Swapping side chains on a minibinder for bacterial RNA polymerase subunit beta

The surface this binder covers is built from strands and loops, with a patch of hydrophobic side chains bordered by polar and charged ones. The target is bacterial DNA-directed RNA polymerase subunit beta, possibly just one domain of it, and the binder is a helical protein of 66 residues. Every structure and outcome here is predicted by a model, and none has been tested experimentally.

Target sequence: MDVTLAAAQQKIDILTVVDTETVKAYWNKSSPSRTPSQDPQSPTGLDHNNKFMICTGSRGIISGQGTGDLSFRANVGDTVGFVGTSAYNNEIDAVIIYKIKKFSGTDVFNQFNANVYVRKEAVQPDPNSETRDGLPALHVPTNFSSFEASVRQSGTEGFGVCFALYTLADNGQRQDLYGYFWWDPTITVA

Starting binder: SMSKEEKLYKALAKMFGYPNVEEARKRINPKELESLRKAIKELHKRFPGSKLIKELLEALEEYFSS

Backbone model:
Amino acid sequence: MDVTLAAAQQKIDILTVVDTETVKAYWNKSSPSRTPSQDPQSPTGLDHNNKFMICTGSRGIISGQGTGDLSFRANVGDTVGFVGTSAYNNEIDAVIIYKIKKFSGTDVFNQFNANVYVRKEAVQPDPNSETRDGLPALHVPTNFSSFEASVRQSGTEGFGVCFALYTLADNGQRQDLYGYFWWDPTITVA
Amino acid sequence: SMSKEEKLYKALAKMFGYPNVEEARKRINPKELESLRKAIKELHKRFPGSKLIKELLEALEEYFSS
């Protein structure tokens, strides 16, 4: 078994940036047909617009970097992780991906599983720093999550990707549930 | 230089949610940086008020500056 090459197994990260303002502009509760789902088992379906996948750690981007349909090179055994965010680092609107399942196409990936963990001493800017620039940083427990799967074979697979959208409350401190949504991006592995 | 590179990997760590620069260096394929620059440039046009996206774009542009 050859264990010598760093490229024998890659950890590939896909960050999905959601344009939450555009999603909310349509799903604004103005009618029953525009009311976003409050049930995580029955999320509201979206098209491929307004969600942007940014990939790093692949063996080469083929197409679709920063789009709703992504294609890249990977080997069998490479792992892929999915993380979602608003365009504003979840500071105002926040996105949490909570389910990924196969929807169509080839079995490119093994099953996606949630990976939720804490880093006890992750860095955050200090709002009370003497220079008021955030330094020196705080080292505090910070939660991280991703959905992870290994590559099984090349091909094109479509996924149901489900996310919860939260929005900042009027008090400026609490993020309240806005709704549950899903869309079906495609990923091609060559 | 190393200063441009460190600034870039700090911005990448922030964007991708890595806990530090060391983890970002392990996870990011430097051959993808040009495709990232192009994608982030388009995202900046869409989200001009995003400090996160702007900071990463500035770091990428400095890294590739000539």
């Amino acid at each position: 078994m050859d264990v010598t090459l760093a490229a024998a197994q890659q950890k590939i990260d896909i960050l999905t940036v959601v344009d939450t303002e555009t999603v909310k502009a349509y799903w604004n509760k103005s009618s029953p047909s525009r009311t976003p789902s409050q049930d995580p088992q029955s999320p509201t379906g979206l098209d491929h617009n307004n969600k942007f996948m940014i990939c790093t750690g692949s063996r080469g981007i083929i197409s679709g970097q920063g789009t709703g349909d992504l294609s890249f090179r990977a080997n069998v055994g490479d792992t892929v992780g999915f993380v979602g965010t608003s365009a504003y680092n979840n500071e105002i609107d926040a996105v949490i991906i909570y389910k990924i399942k196969k929807f169509s196409g080839t079995d490119v990936f093994n099953q996606f599983n949630a990976n939720v963990y804490v880093r006890k001493e992750a860095v955050q800017p200090d709002p009370n720093s003497e220079t008021r620039d955030g330094l020196p940083a705080l080292h505090v427990p910070t939660n991280f999550s991703s959905f992870e799967a290994s590559v099984r074979q090349s091909g094109t697979e479509g996924f149901g990707v489900c996310f919860a959208l939260y929005t900042l409350a009027d008090n400026g401190q609490r993020q309240d549930l806005y709704g549950y949504f899903w869309w079906d991006p495609t990923i091609t592995v060559a | 230089s190393m200063s441009k590179e460190e600034k870039l990997y700090k911005a990448l760590a922030k964007m991708f949610g890595y806990p530090n620069v060391e983890e970002a260096r392990k996870r990011i394929n430097p051959k993808e940086l040009e495709s990232l620059r192009k994608a982030i440039k388009e995202l900046h046009k869409r989200f001009p008020g995003s400090k996160l996206i702007k900071e990463l774009l500035e770091a990428l542009e400095e890294y590739f500056s000539s």

Each mutant is made from the running best, initially the starting binder, and compared with it. Residues belong to the binder unless marked as the target's.

We begin with M15A/R46K/L52A. M15 in helix 1 rests on target L15, and L52 in helix 4 on target N89. R46 in helix 3 forms a salt bridge with target D19, hydrogen-bonds to target N50 and lies against target F52. The calculation strongly disfavors this mutant and finds no reliable binding mode. Alanine probably leaves gaps, and lysine lacks arginine's spread of hydrogen-bond donors.

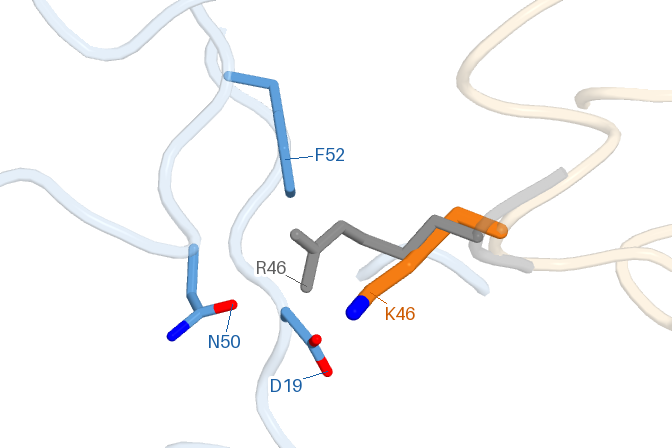
R46K beside target D19, N50 and F52, with the old side chain gray, the new orange and target residues blue. Throughout, dashed lines are the polar contacts of just the one model drawn; the text counts only contacts that most of the models share.

F47L changes a loop residue that contacts target D19, F52 and A87. This swap alone is expected to reduce affinity sharply, leaving the binder's placement uncertain. Leucine is still hydrophobic, so the site seems to need the ring's size or flat shape.

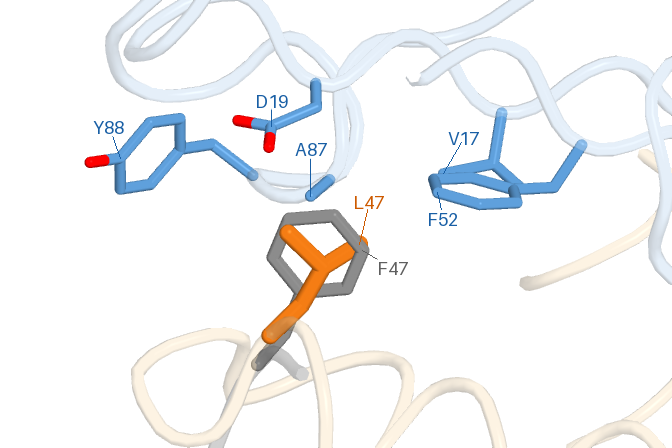
F47L with target V17, D19, F52, A87 and Y88.

L33F alters a helix 3 position with no consistent target contact. It is favored by the calculation and becomes the running best. F33 makes no consistent contact either, but Y18 gains a hydrogen bond to target T56 and L36 now meets that residue, while N29 and E32 lose some contacts with target residues 56 to 58. The effect is presumably indirect, perhaps through the packing of the binder's helices.

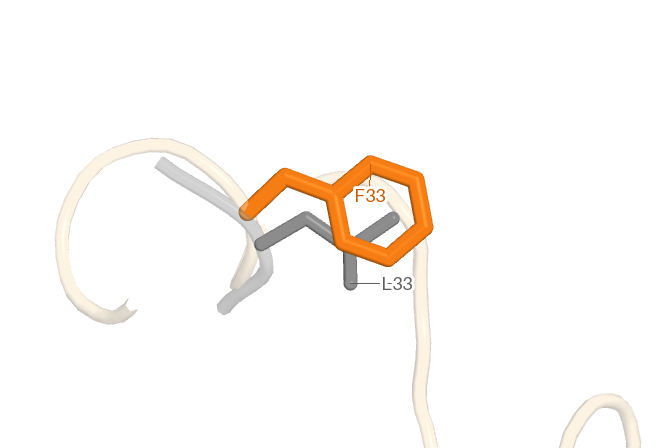
L33F, with no target residue near enough to draw.

In A39V/R46H/F47M/I53V, the R46 and F47 sites change along with A39, which sits against target Q65 from helix 3, and I53, which grazes target A87 from helix 4. Predicted affinity falls steeply, and no trustworthy complex emerges. Losing the F47 ring again could be enough to explain it.

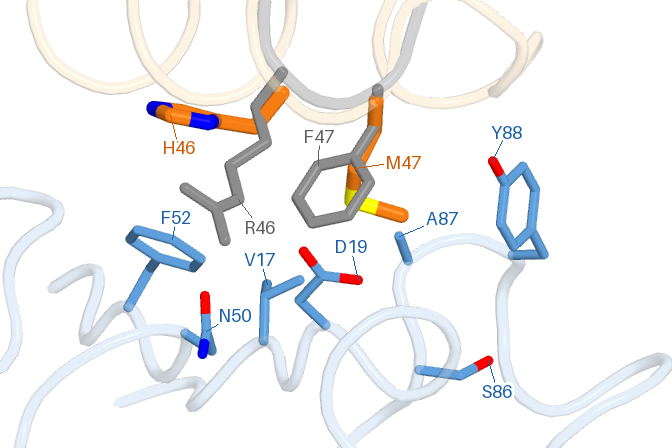
F47M and R46H, overlaid on the earlier pose, with target D19, N50, F52 and A87.

F16V/S50Y/L52H/I53M revisits L52 and I53 and adds F16, which lies on target L15, I54 and T56, and S50, a loop residue that hydrogen-bonds to the backbone of target A87 and touches target Y88. The mutant is heavily disfavored, with no dependable docking. Valine likely underfills the hydrophobic patch, and tyrosine cannot place its hydroxyl where serine does.

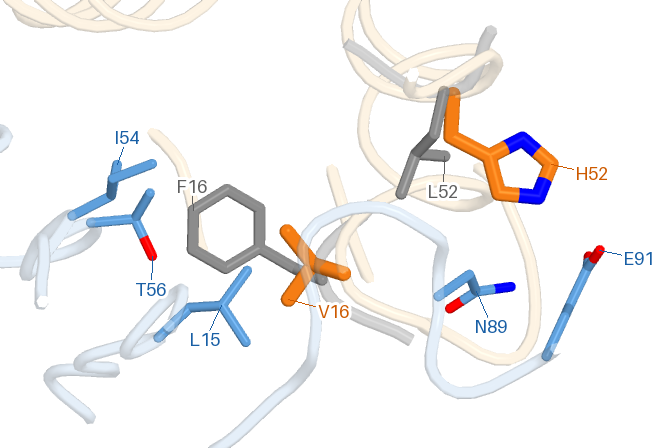
F16V and L52H, overlaid on the earlier pose, with target L15, I54, T56 and N89.

F16E/Y18F/I28K/A39V changes F16 and A39 with two loop residues: Y18, hydrogen-bonded to target D13 and T56, and I28, resting on target T56. A large loss of affinity is expected, and the model cannot place the binder confidently. Burying glutamate on a hydrophobic patch is a plausible cause, though the swaps cannot be separated.

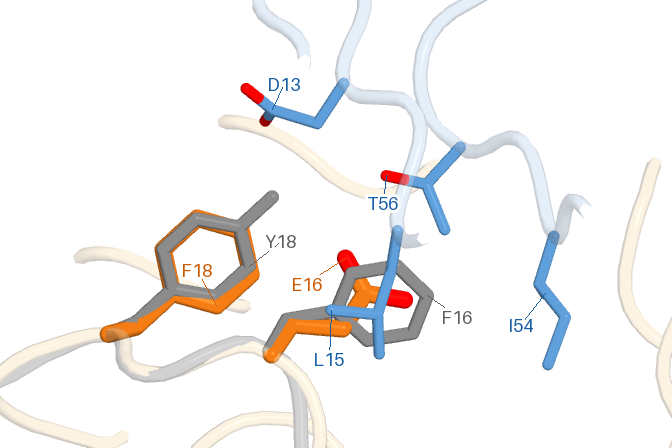
F16E and Y18F, overlaid on the earlier pose, with target D13, L15, I54 and T56.

F16Q/Y18W/G49L/I53V alters F16, Y18 and I53 again, plus G49, a loop residue that only brushes target Y88. The calculation goes firmly against it and yields no reliable pose. Glutamine is a poor substitute for a hydrophobic ring, and replacing glycine may strain the loop.

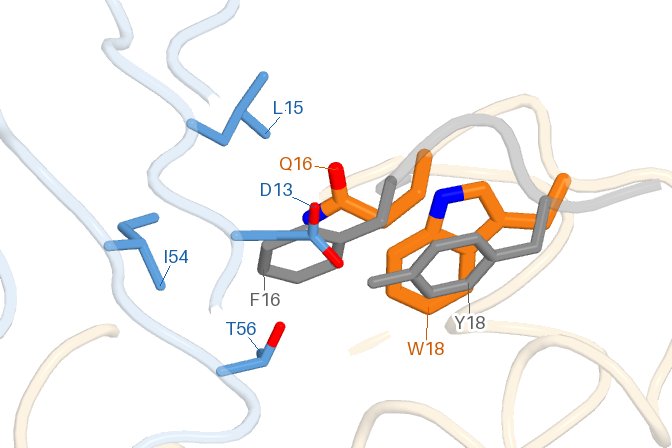
F16Q and Y18W, overlaid on the earlier pose, with target D13, L15, I54 and T56.

S35N replaces a helix 3 serine in faint contact with target I61 and Q65. Predicted affinity is essentially unchanged, so S35 stays. Asparagine lies against both residues and hydrogen-bonds to target Q65, a reminder that added contacts need not bring a net gain.

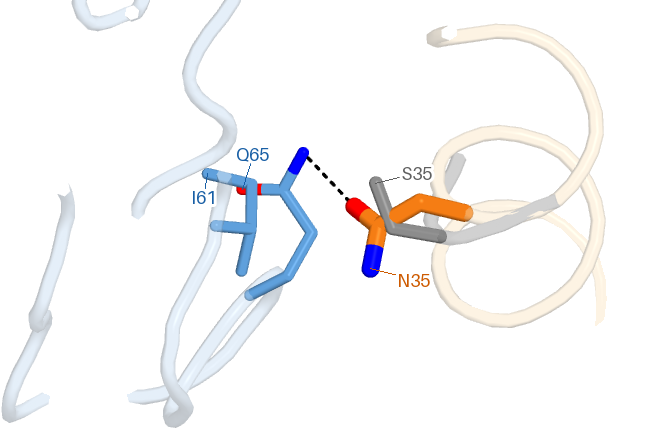
S35N with target I61 and Q65.

F16Q/S35Q/L43Y/S50V combines three familiar sites with L43, which sits in helix 3 against target F52 and I54. It is strongly disfavored, and its binding mode is unresolved. Polar groups at 16 and 43 probably suit the hydrophobic patch poorly, and valine lacks the S50 hydroxyl.

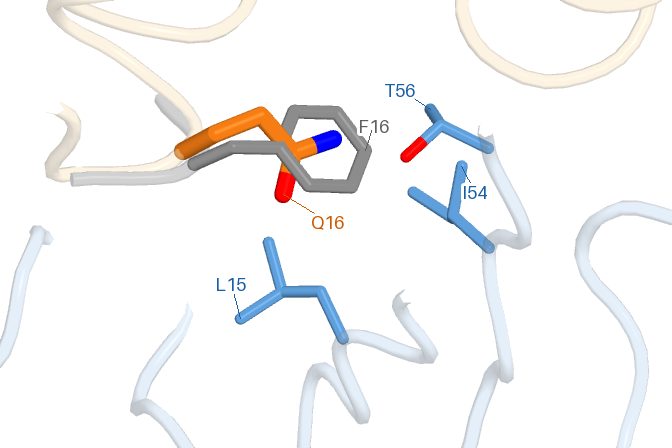
F16Q, overlaid on the earlier pose, with target L15, I54 and T56.

A39S/I40V/R46L changes A39 at target Q65, I40 at the fringe of target I54, and the salt-bridging R46. The swaps are expected to reduce affinity greatly, with no convincing complex. Leucine cannot pair with target D19 or N50, which may account for part of the loss.

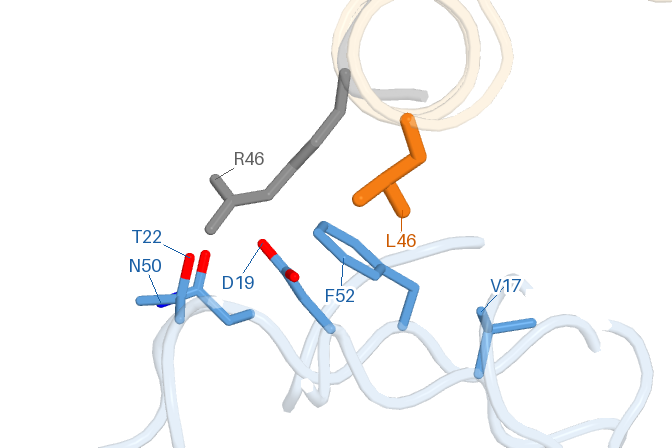
R46L with target V17, D19, T22, N50 and F52.

M15F/I28S/E32D/L36I changes M15, on target L15, and three residues touching target T56: I28, and E32 and L36 in helix 3. E32 also hydrogen-bonds to the backbone of target G57. The calculation favors this mutant, making it the running best. F15 reaches target I54 as well as L15, and I36 shifts onto target I54. D32 keeps the backbone bond and meets target I61, while S28 makes only glancing contact. N29 regains a hydrogen bond to the backbone of target S58, and Y18 loses its bond to target T56. Fuller burial of target I54 may help, but no swap can be credited alone.

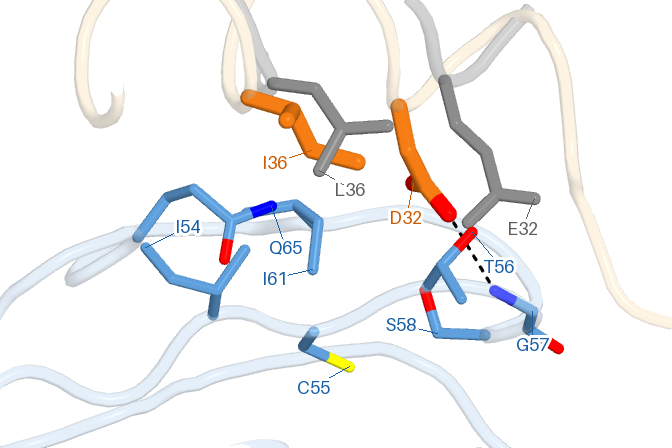
E32D and L36I with target I54, T56, G57, I61 and Q65.

A39T enlarges the small side chain facing target Q65. It is expected to reduce affinity, even though threonine touches target I54 and G66 and hydrogen-bonds to the backbone of target Q65. These contacts do not explain the loss; the space may simply suit alanine best.

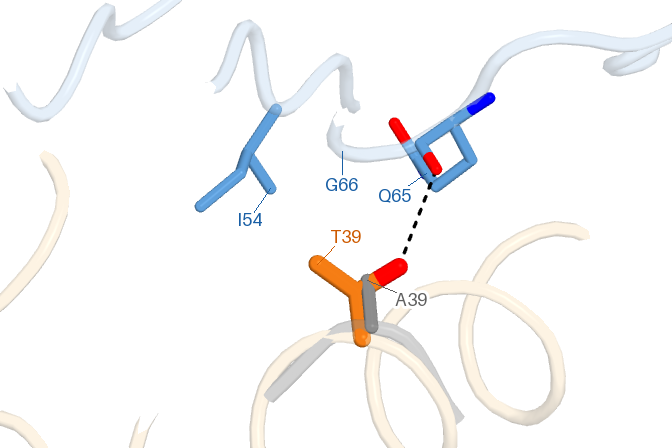
A39T with target I54, Q65 and G66.

F15W/S35M/R46A/L52W changes the residues on target L15 and I54 (F15), Q65 (S35), D19 (R46) and N89 (L52). The result is disfavored by the calculation, though the binder still docks. W52 spreads across target L15, V17, T85, A87 and N89, but W15 trades target I54 for V17, M35 gives up a hydrogen bond, and A46 loses touch with the target. Extra bulk apparently does not repay the lost interactions.

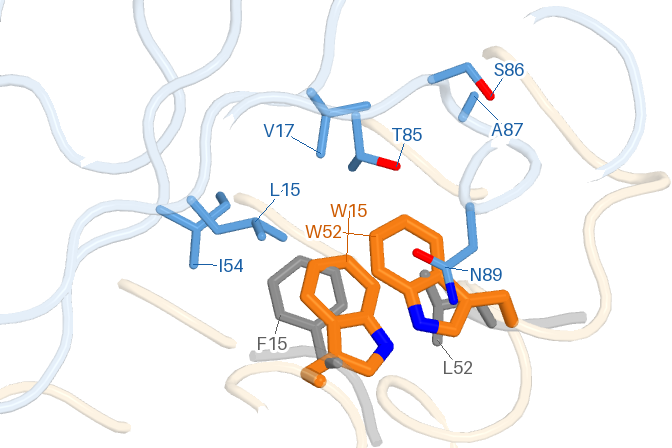
L52W and F15W with target L15, V17, I54, T85, A87 and N89.

Y18E replaces the tyrosine that lies against target D13 and hydrogen-bonds to it. Affinity is predicted to drop sharply. The glutamate sits close to target D13, so repulsion between negative charges, along with the missing ring, is the likely reason.

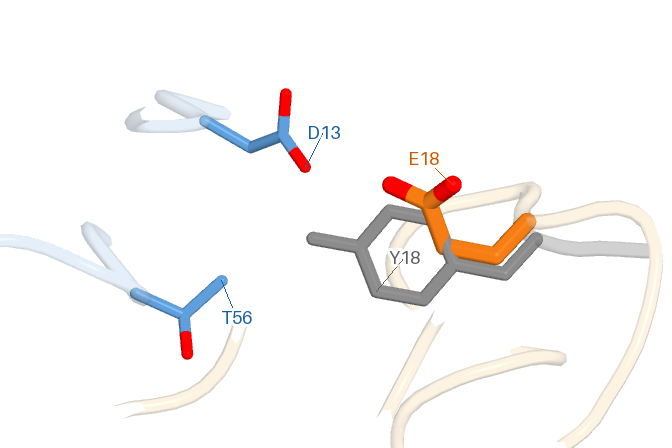
Y18E with target D13 and T56.

Y18L/R27M/S50M changes Y18, S50 and R27, a helix 2 residue that touches target K11 and forms a salt bridge with target D13. The calculation strongly disfavors it and offers no secure pose. Target D13 loses both polar partners, which probably contributes.

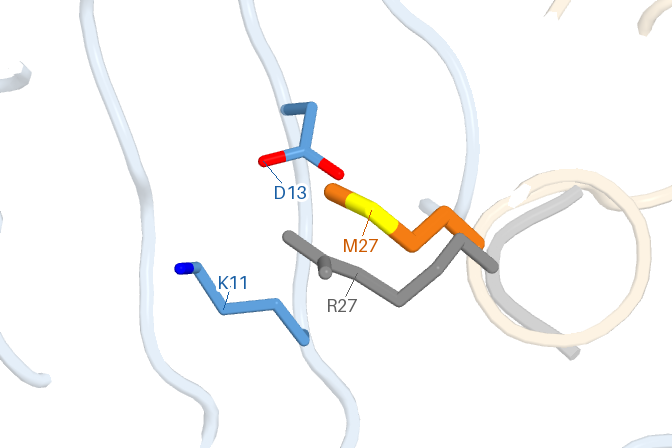
R27M, overlaid on the earlier pose, with target K11 and D13.

F15K/D32N/A39L alters F15 on the hydrophobic patch, D32 at the backbone of target G57, and A39 at target Q65. Much weaker binding is predicted, with no reliable placement. Lysine brings charge to a nonpolar site, and leucine may crowd position 39.

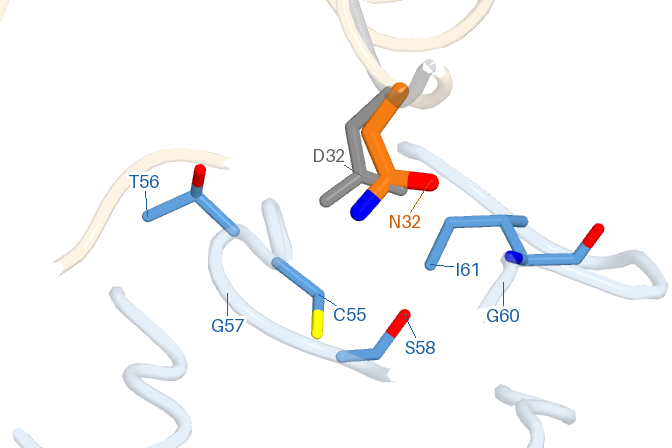
D32N, overlaid on the earlier pose, with target T56, G57, S58 and I61.

Y18F/K26E/L52V changes Y18 at target D13, L52 at target N89, and K26, which skims target L5 from helix 2. This mutant is expected to enhance affinity and becomes the running best. F18 still rests on target D13 without the hydrogen bond, V52 still touches target N89, and E26 has no lasting contact. Elsewhere, P19 meets target F144, E23 forms a salt bridge with target R119, and the N29 backbone hydrogen-bonds to target T56. This wider footprint may explain the gain. Y18F also appeared in a heavily disfavored mutant, so its effect there cannot be read from the group's.

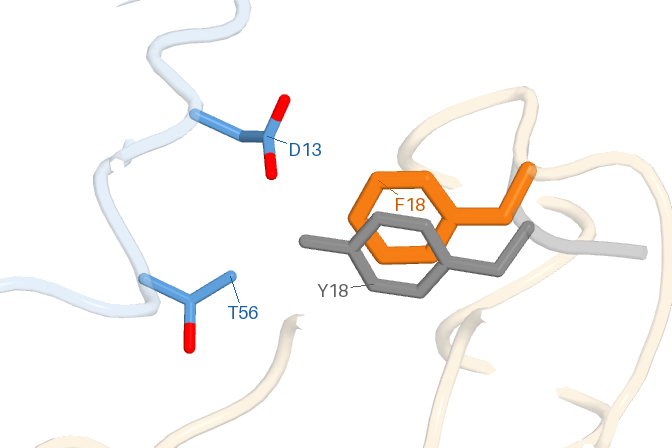
Y18F with target D13 and T56.

The best design overall, strongly favored over the start and with a confidently predicted interface, carries M15F/Y18F/K26E/I28S/E32D/L33F/L36I/L52V: SMSKEEKLYKALAKFFGFPNVEEARERSNPKDFESIRKAIKELHKRFPGSKVIKELLEALEEYFSS

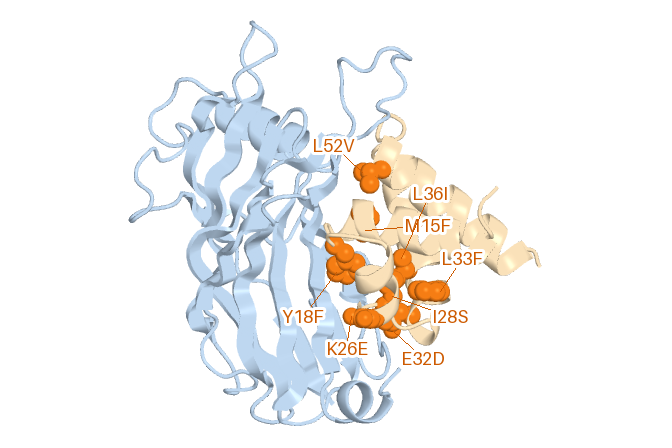
The final complex, with the target pale blue, the binder pale orange and changed side chains as orange spheres.

The predictions favor hydrophobic cover for target L15, V17, I54 and F52, supplied by F15, F16, I36, L43 and F47, with the clearest evidence for the ring at 47. Around that core, they favor R27 and R46 facing target D13 and D19, E23 facing target R119, and an uncharged ring at 18. N29, D32, S35 and S50 provide short polar side chains for the target's loops, and F33 seems to help indirectly. The predictions argue against a negative charge at 18, anything larger than alanine at 39, and polar or charged side chains on the hydrophobic patch, although that evidence comes mostly from combined swaps.